# Side-chain changes in a minibinder for a YokE-like PH domain

The target was a YokE-like PH domain-containing protein from Ruminococcus: MGMNLFHLTNEAMEQALAKAMMPGDRFSCPVYVSFGRPSVFSSSLSNQYGYAAVTESNCLVVVRYNMLGMKLSSQYYALQDLQSLSVGRGIGSLTSIKLTFAAGTGTEQLHLRVSPKVYMSGLTGQAQNLEGLIDALERWK

The starting design was a 70-residue minibinder: DEEDDEEFERFFIAHNRFMGILRRLAERGDKNAVKFFLKELEKAAEADDVKVFEKLAKRLEEFYRAKYGQ

This is the structural model for those sequences.
């Protein structure tokens, strides 16, 4: 059943990230995030959500779903390619993480929005994992 | 810009609330309500207006409370 966000739990998140791992790699500090829309001109139907974590291979791994919980993609970003990192406050208790990576002849931007607690979910470690994720990313800043 | 960031954050907050309550409906086995509100979610997303989406999340909350007392 393709409704991963429908069963939003630590186990579901960890299973999804495990499937996104390169052979022999491991992740830590997994968080549920909003990626927002692919562009500001896209409809809200195209809003993307999913999981992010850091890996032992010094990457940021992301798994993306649409707003109905259907999987779209997964991707690795090498932290050695990180060009900029900005961590700030969003509205309420949200944390905003803006990243820019070198990508061939240009750059790729990634914007993560993270809640320390996800309403009525089985996610229990968002705040602690977010702290660990930020600490790991800032080492490469 | 900052207005775009606020819109994305409001959508995220409303989406979390809507899906949280929808998961409770699914746990109750109320398949008809789940199907109905998933269709309403698609309509609200096509409207591309966070206020419409926030109102939908409130409608779902009120429906849940009225039917299941929560």
């Amino acid at each position: 059943m393709g409704m991963n966000l429908f069963h939003l739990t630590n186990e579901a998140m960890e299973q999804a990230l495990a499937k996104a791992m390169m052979p022999g790699d491991r992740f830590s500090c997994p968080v549920y995030v909003s990626f927002g829309r692919p562009s500001v001109f896209s409809s809200s139907l195209s809003n993307q959500y999913g999981y992010a974590a850091v890996t032992e291979s010094n990457c940021l791994v992301v798994v993306r779903y649409n707003m109905l919980g259907m999987k779209l993609s997964s991707q690795y970003y090498a932290l050695q390619d990180l060009q900029s990192l900005s961590v700030g406050r969003g509205i309420g208790s949200l944390t905003s993480i803006k990243l820019t990576f070198a990508a061939g002849t240009g750059t790729e931007q990634l914007h993560l929005r993270v809640s320390p607690k996800v309403y009525m979910s089985g996610l229990t470690g968002q705040a602690q994992n977010l702290e660990g994720l930020i600490d790991a990313l800032e080492r490469w800043k | 810009d900052e207005e775009d960031d606020e819109e994305f954050e409001r959508f995220f907050i409303a989406h979390n609330r809507f899906m949280g309550i929808l998961r409770r409906l699914a746990e109750r086995g109320d398949k008809n309500a789940v199907k109905f509100f998933l269709k309403e979610l698609e309509k609200a997303a096509e409207a591309d207006d966070v206020k419409v989406f926030e109102k939908l999340a409130k409608r779902l909350e009120e429906f849940y409370r009225a039917k299941y007392g929560q």

The site spanned strands and loops. The binder's first helix set F12 against target strand residues including Y32, L94 and V114, with acidic side chains near the target's K98 and R113. Its second helix met the target's greasy loop residues F6, M67 and L68.

All structures and binding outcomes here were predicted by a model, not measured.

## E to D at position 9

Consider E to D at position 9, which improved predicted binding. In the first helix, E9 had rested against target G90, I91, L94 and R113. The shorter aspartate gave up G90, kept a hydrogen bond to I91's backbone and formed a salt bridge with R113, suggesting a better-placed charge. This candidate became the best design so far.

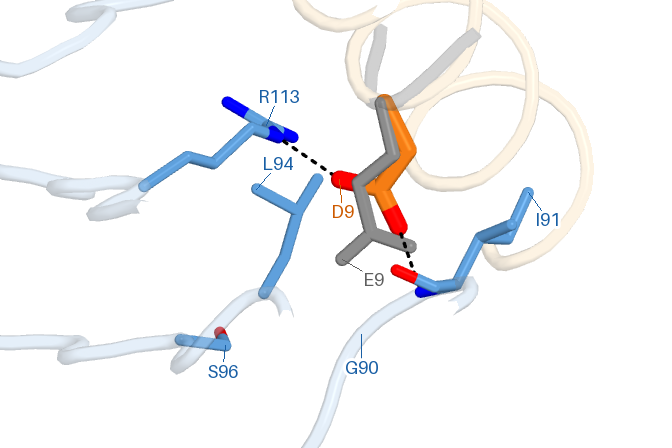
E to D at position 9, with the old side chain gray, the new one orange and target residues, including I91, L94 and R113, blue. These views use one predicted model apiece and draw its polar contacts as dashes; the discussion ignores those that don't recur across predictions.

## G to L at position 20, I to Y at position 21

Once G to L at position 20 and I to Y at position 21 were made, the binder was predicted to bind far more loosely. Both first-helix positions had only grazed the target. L20 now pressed against target Y119 and M120, while Y21 found no lasting partner. The added bulk may have crowded this loop, and neither change was kept.

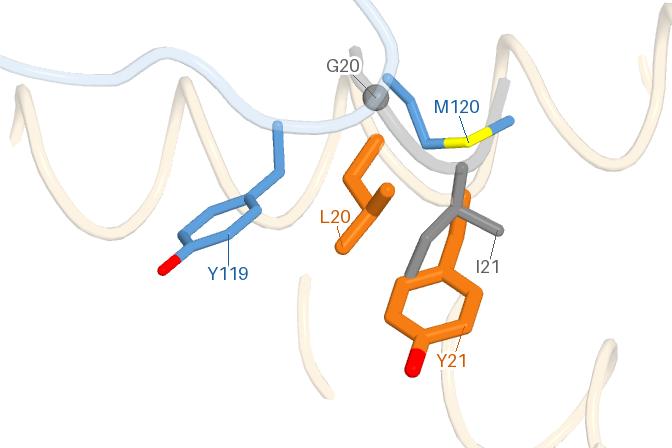
G to L at position 20 and I to Y at position 21, beside target Y119 and M120.

## D to Y at position 9, R to V at position 23

The candidate with D to Y at position 9 and R to V at position 23 performed far worse in the model than the best design so far. It could not be placed reliably, so its contacts were unknown. It lacked both the acid that paired with target R113 and the arginine that hydrogen-bonded to the target backbone at L5, Y119 and M120. Either loss could have mattered.

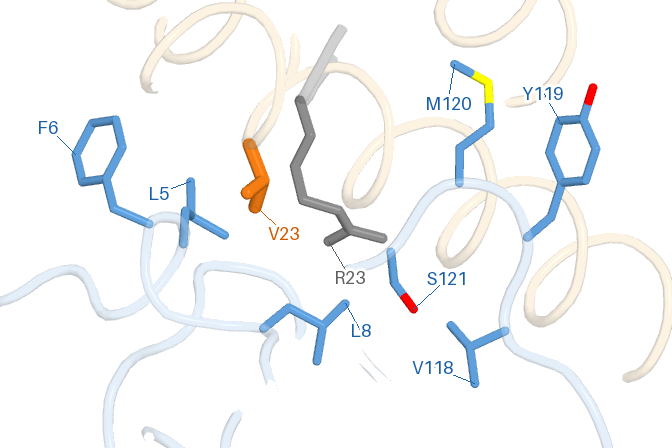
R to V at position 23, near target L5, F6, Y119 and M120.

## F to Q at position 11, A to L at position 45

Together, F to Q at position 11 and A to L at position 45 were predicted to leave the binder better able to bind. F11 had simply leaned on target N47, whereas glutamine's amide hydrogen-bonded to the target backbone at S44, S46 and N47. In the second helix, A45 had touched target L45 and M67, and the larger leucine reached target N66, M67 and L68.

Either change may have outweighed the loss of the binder's salt bridges to target R37. Both were carried forward alongside D9.

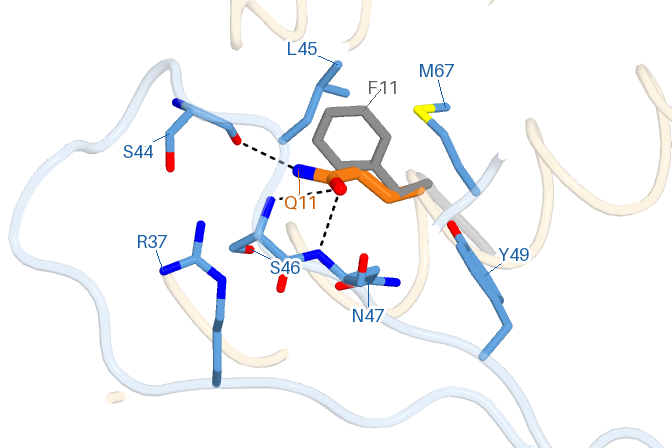
F to Q at position 11, beside target S44, L45, S46 and N47.

## D to N at position 48

Model output for D to N at position 48 showed essentially unaltered binding. Both versions of this loop residue touched target S44 and hydrogen-bonded to the backbone of target L45, so the charge seemed dispensable. D48 stayed.

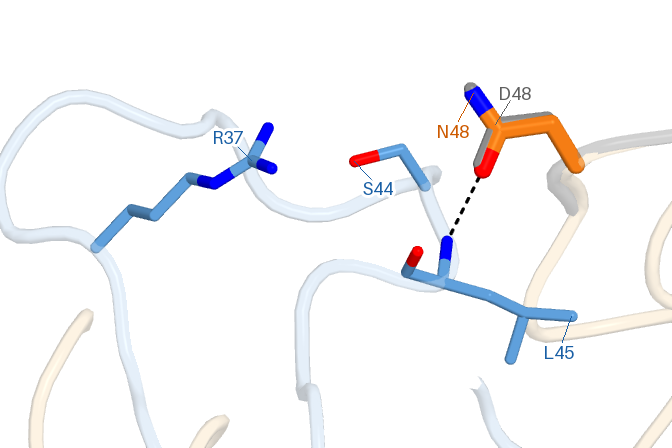
D to N at position 48, near target R37, S44 and L45.

## R to T at position 17, D to N at position 48

Per the model, R to T at position 17 with D to N at position 48 probably lowered affinity sharply. In the first helix, T17 settled against target Y119, which arginine had only brushed, while N48 traded its contact with target S44 for a hydrogen bond to S43. Binder H15 and R23 each lost a hydrogen bond to the target backbone. Since N48 alone had been neutral, suspicion fell on T17.

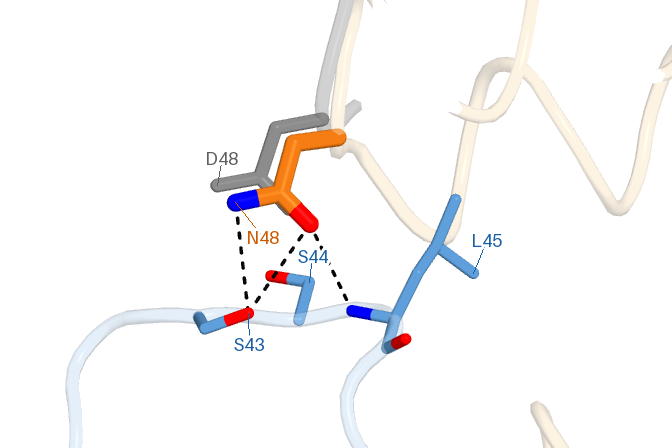
D to N at position 48, near target S43, S44 and L45, with the old binder overlaid on the new pose.

## N to S at position 16

Consider N to S at position 16, which worsened predicted binding. Midway along the first helix, asparagine had lain against target V118. Serine hydrogen-bonded to target Y32 instead, and binder D9 and Q11 lost some packing. The new bond apparently did not repay those losses.

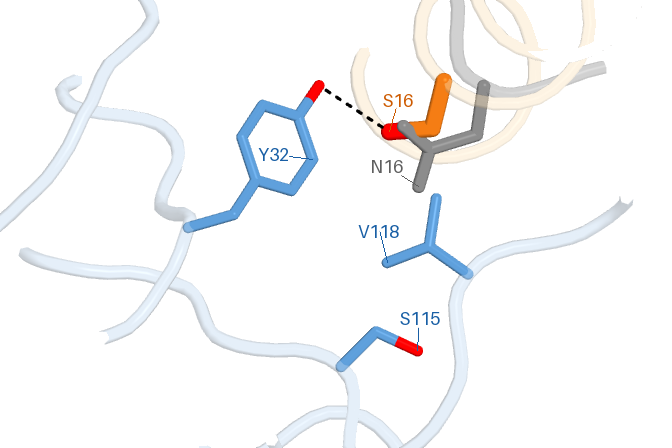
N to S at position 16, among target Y32, S115 and V118.

## I to T at position 21, L to S at position 38

With I to T at position 21 and L to S at position 38 in place, the modelled binder held the target more loosely. Position 21 still only skimmed target Y119, but the small, polar serine lost leucine's contact with target F6. Thinner hydrophobic cover for that ring was a plausible cause, though neither change was tested alone.

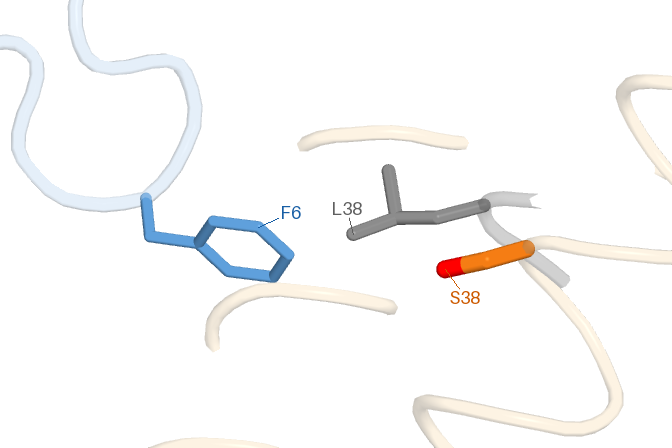
L to S at position 38, beside target F6.

## D to L at position 5, E to P at position 42

Against the target, the form with D to L at position 5 and E to P at position 42 was predicted to fare far worse than the best design so far. Leucine could not replace D5's salt bridges to target K98 and R113. Proline nearly lost E42's contact with target L68 and may also have strained the second helix.

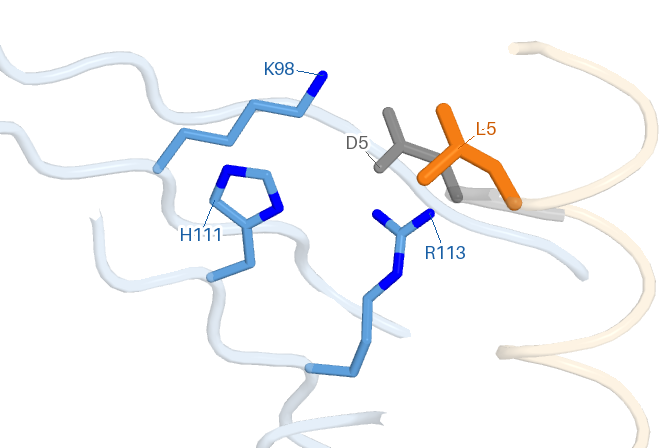
D to L at position 5, near target K98, H111 and R113.

## R to T at position 10, E to M at position 42

R to T at position 10 with E to M at position 42 was expected to leave the binder much less able to bind. Position 10 remained at the fringe of target I91, and methionine lay against target L68 as glutamate had. Some contacts shifted elsewhere, but the local ones did not explain so large a drop.

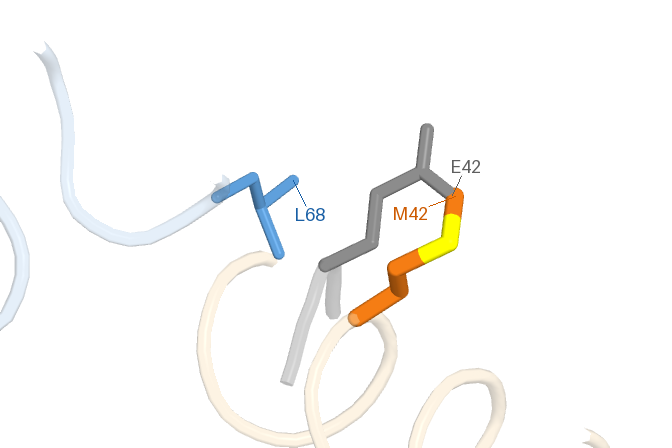
E to M at position 42, beside target L68.

## N to S at position 16, F to H at position 53

For N to S at position 16 with F to H at position 53, the model reported severely impaired binding. Serine again swapped target V118 for Y32. In the third helix, F53 had covered target L45 and M67, but the more polar histidine scarcely reached M67. The drop exceeded that for serine alone, suggesting that this hydrophobic contact mattered.

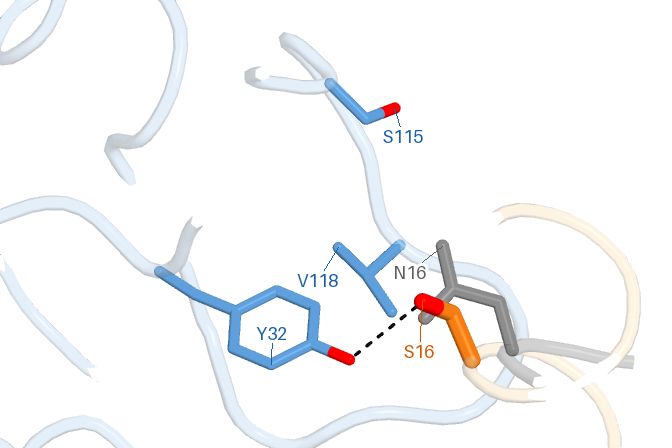
N to S at position 16, with target Y32, S115 and V118.

## R to G at position 23

According to the model, R to G at position 23 probably cost a great deal of affinity. Arginine had linked two target loops, hydrogen-bonding to the backbones of L5 and Y119 while lying against F6, L8 and M120. Glycine, with no side chain and a poor fit for helices, only grazed target F6 and H7.

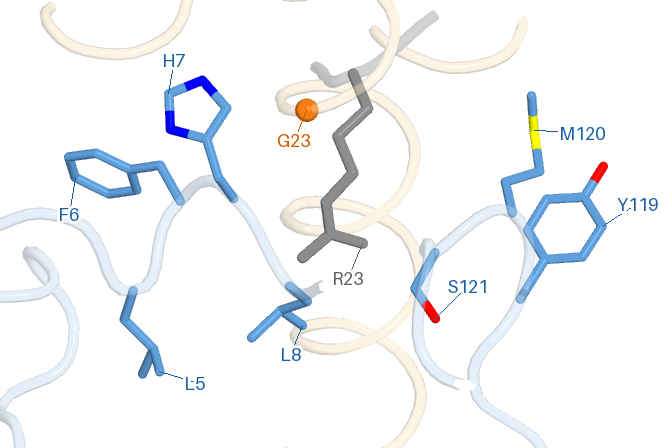
R to G at position 23, among target L5, F6, L8, Y119 and M120.

## R to K at position 24

Consider R to K at position 24, which left predicted binding about the same. Lysine, also long and positive, preserved the hydrogen bond to target Y119 and the contact with M120. R24 was retained.

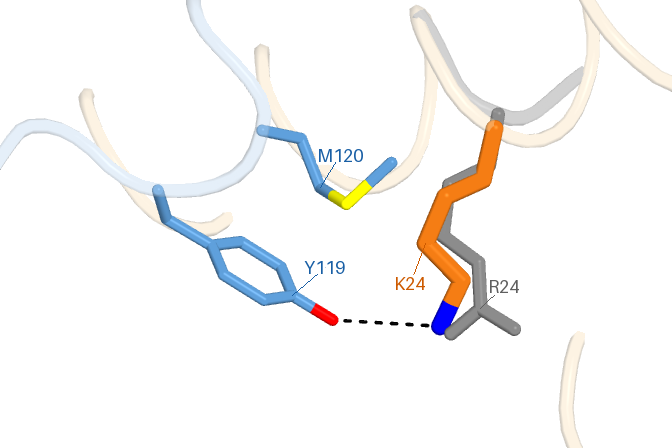
R to K at position 24, beside target Y119 and M120.

## R to K at position 65

Once R to K at position 65 was made, the binder was predicted to bind much as before. Neither side chain steadily engaged the target from this third-helix position, and R65 stayed.

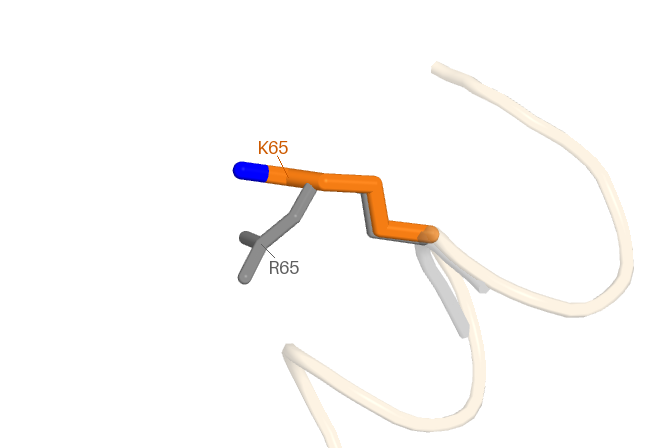
R to K at position 65, with no target residue close enough to draw.

## L to M at position 22, V to Y at position 34

The form with L to M at position 22 and V to Y at position 34 performed far worse in the model than the best design so far. Both positions still touched target F6, but binder H15 lost its hydrogen bond to the backbone of target M67. Reshaping the cluster around F6 may have displaced the binder.

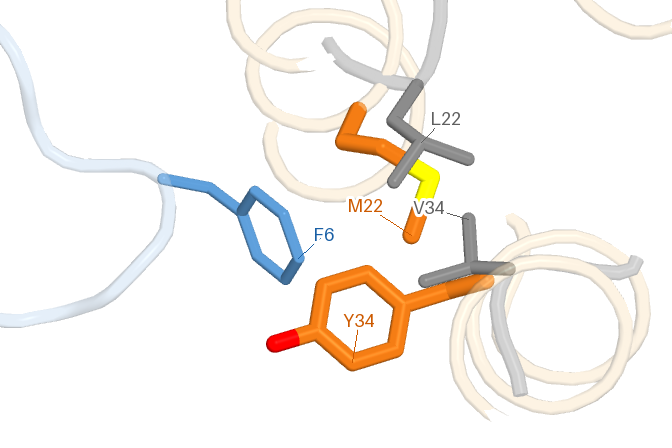
L to M at position 22 and V to Y at position 34, around target F6.

## R to T at position 17

On its own, R to T at position 17 was predicted to leave the binder far less able to bind, supporting the earlier suspicion. Threonine again sat closer to target Y119, while hydrogen bonds from binder F8 to target N47 and binder H15 to target M67 disappeared. Its branched side chain may have disturbed the first helix or its seating.

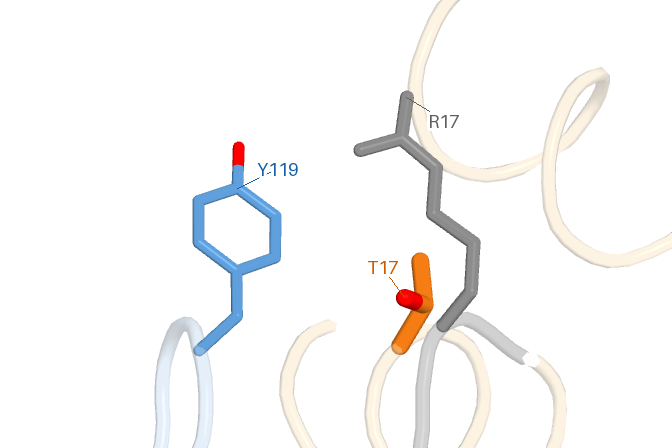
R to T at position 17, beside target Y119.

## L to F at position 41

Model output for L to F at position 41 showed greatly impaired binding. Phenylalanine met target M67 and L68 as leucine had, but binder E42, L45 and V50 lost interactions with target L68, N66 and S43, respectively. The rigid ring was perhaps too bulky for this second-helix position.

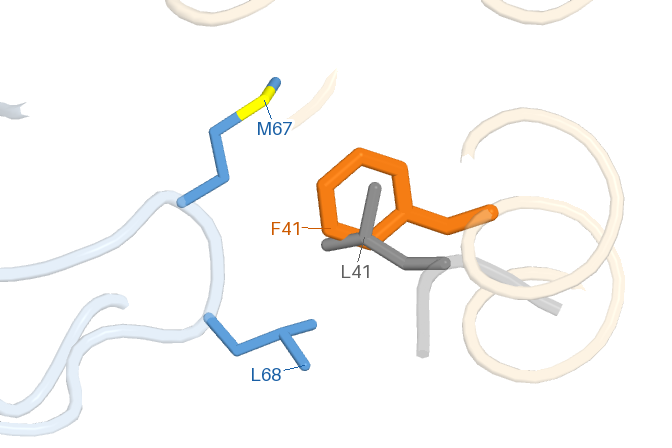
L to F at position 41, against target M67 and L68.

## The final design

The best design overall combined E to D at position 9, F to Q at position 11 and A to L at position 45. It was predicted to bind far better than the start, with a confidently modelled interface.

Its sequence was: DEEDDEEFDRQFIAHNRFMGILRRLAERGDKNAVKFFLKELEKALEADDVKVFEKLAKRLEEFYRAKYGQ

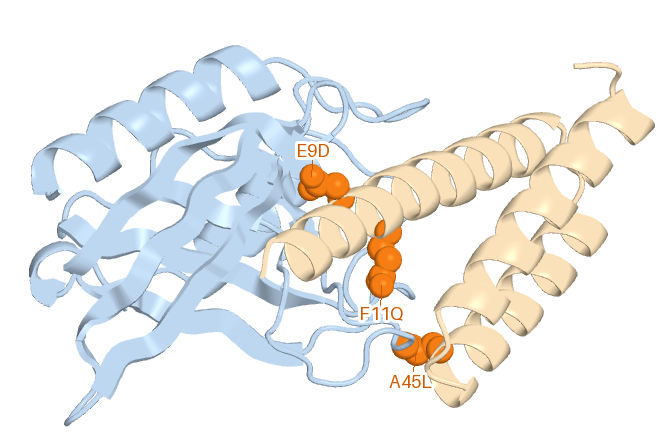
The final complex, with the target pale blue, the binder pale orange and side chains that differ from the start as orange spheres.

## What this target wants from a binder

The predictions favored aspartates at binder positions 5 and 9, facing the target's basic K98 and R113 patch. They also favored side chains that hydrogen-bond to loop backbone: the binder's R23 and, tested only alongside leucine at position 45, Q11. Binder N16 beat serine, and R17 beat threonine despite little direct contact.

Hydrophobic packing came from binder F12, never varied, on the strands; binder L22, V34 and L38 around target F6; and binder L41, L45 and F53 around target M67. Conservative swaps were tolerated at binder positions 24, 48 and 65.

The predictions argued against glycine at position 23 and phenylalanine at 41. Paired changes also cautioned against extra bulk at 20, 21 and 34, polar residues at 38 and 53, and proline at 42.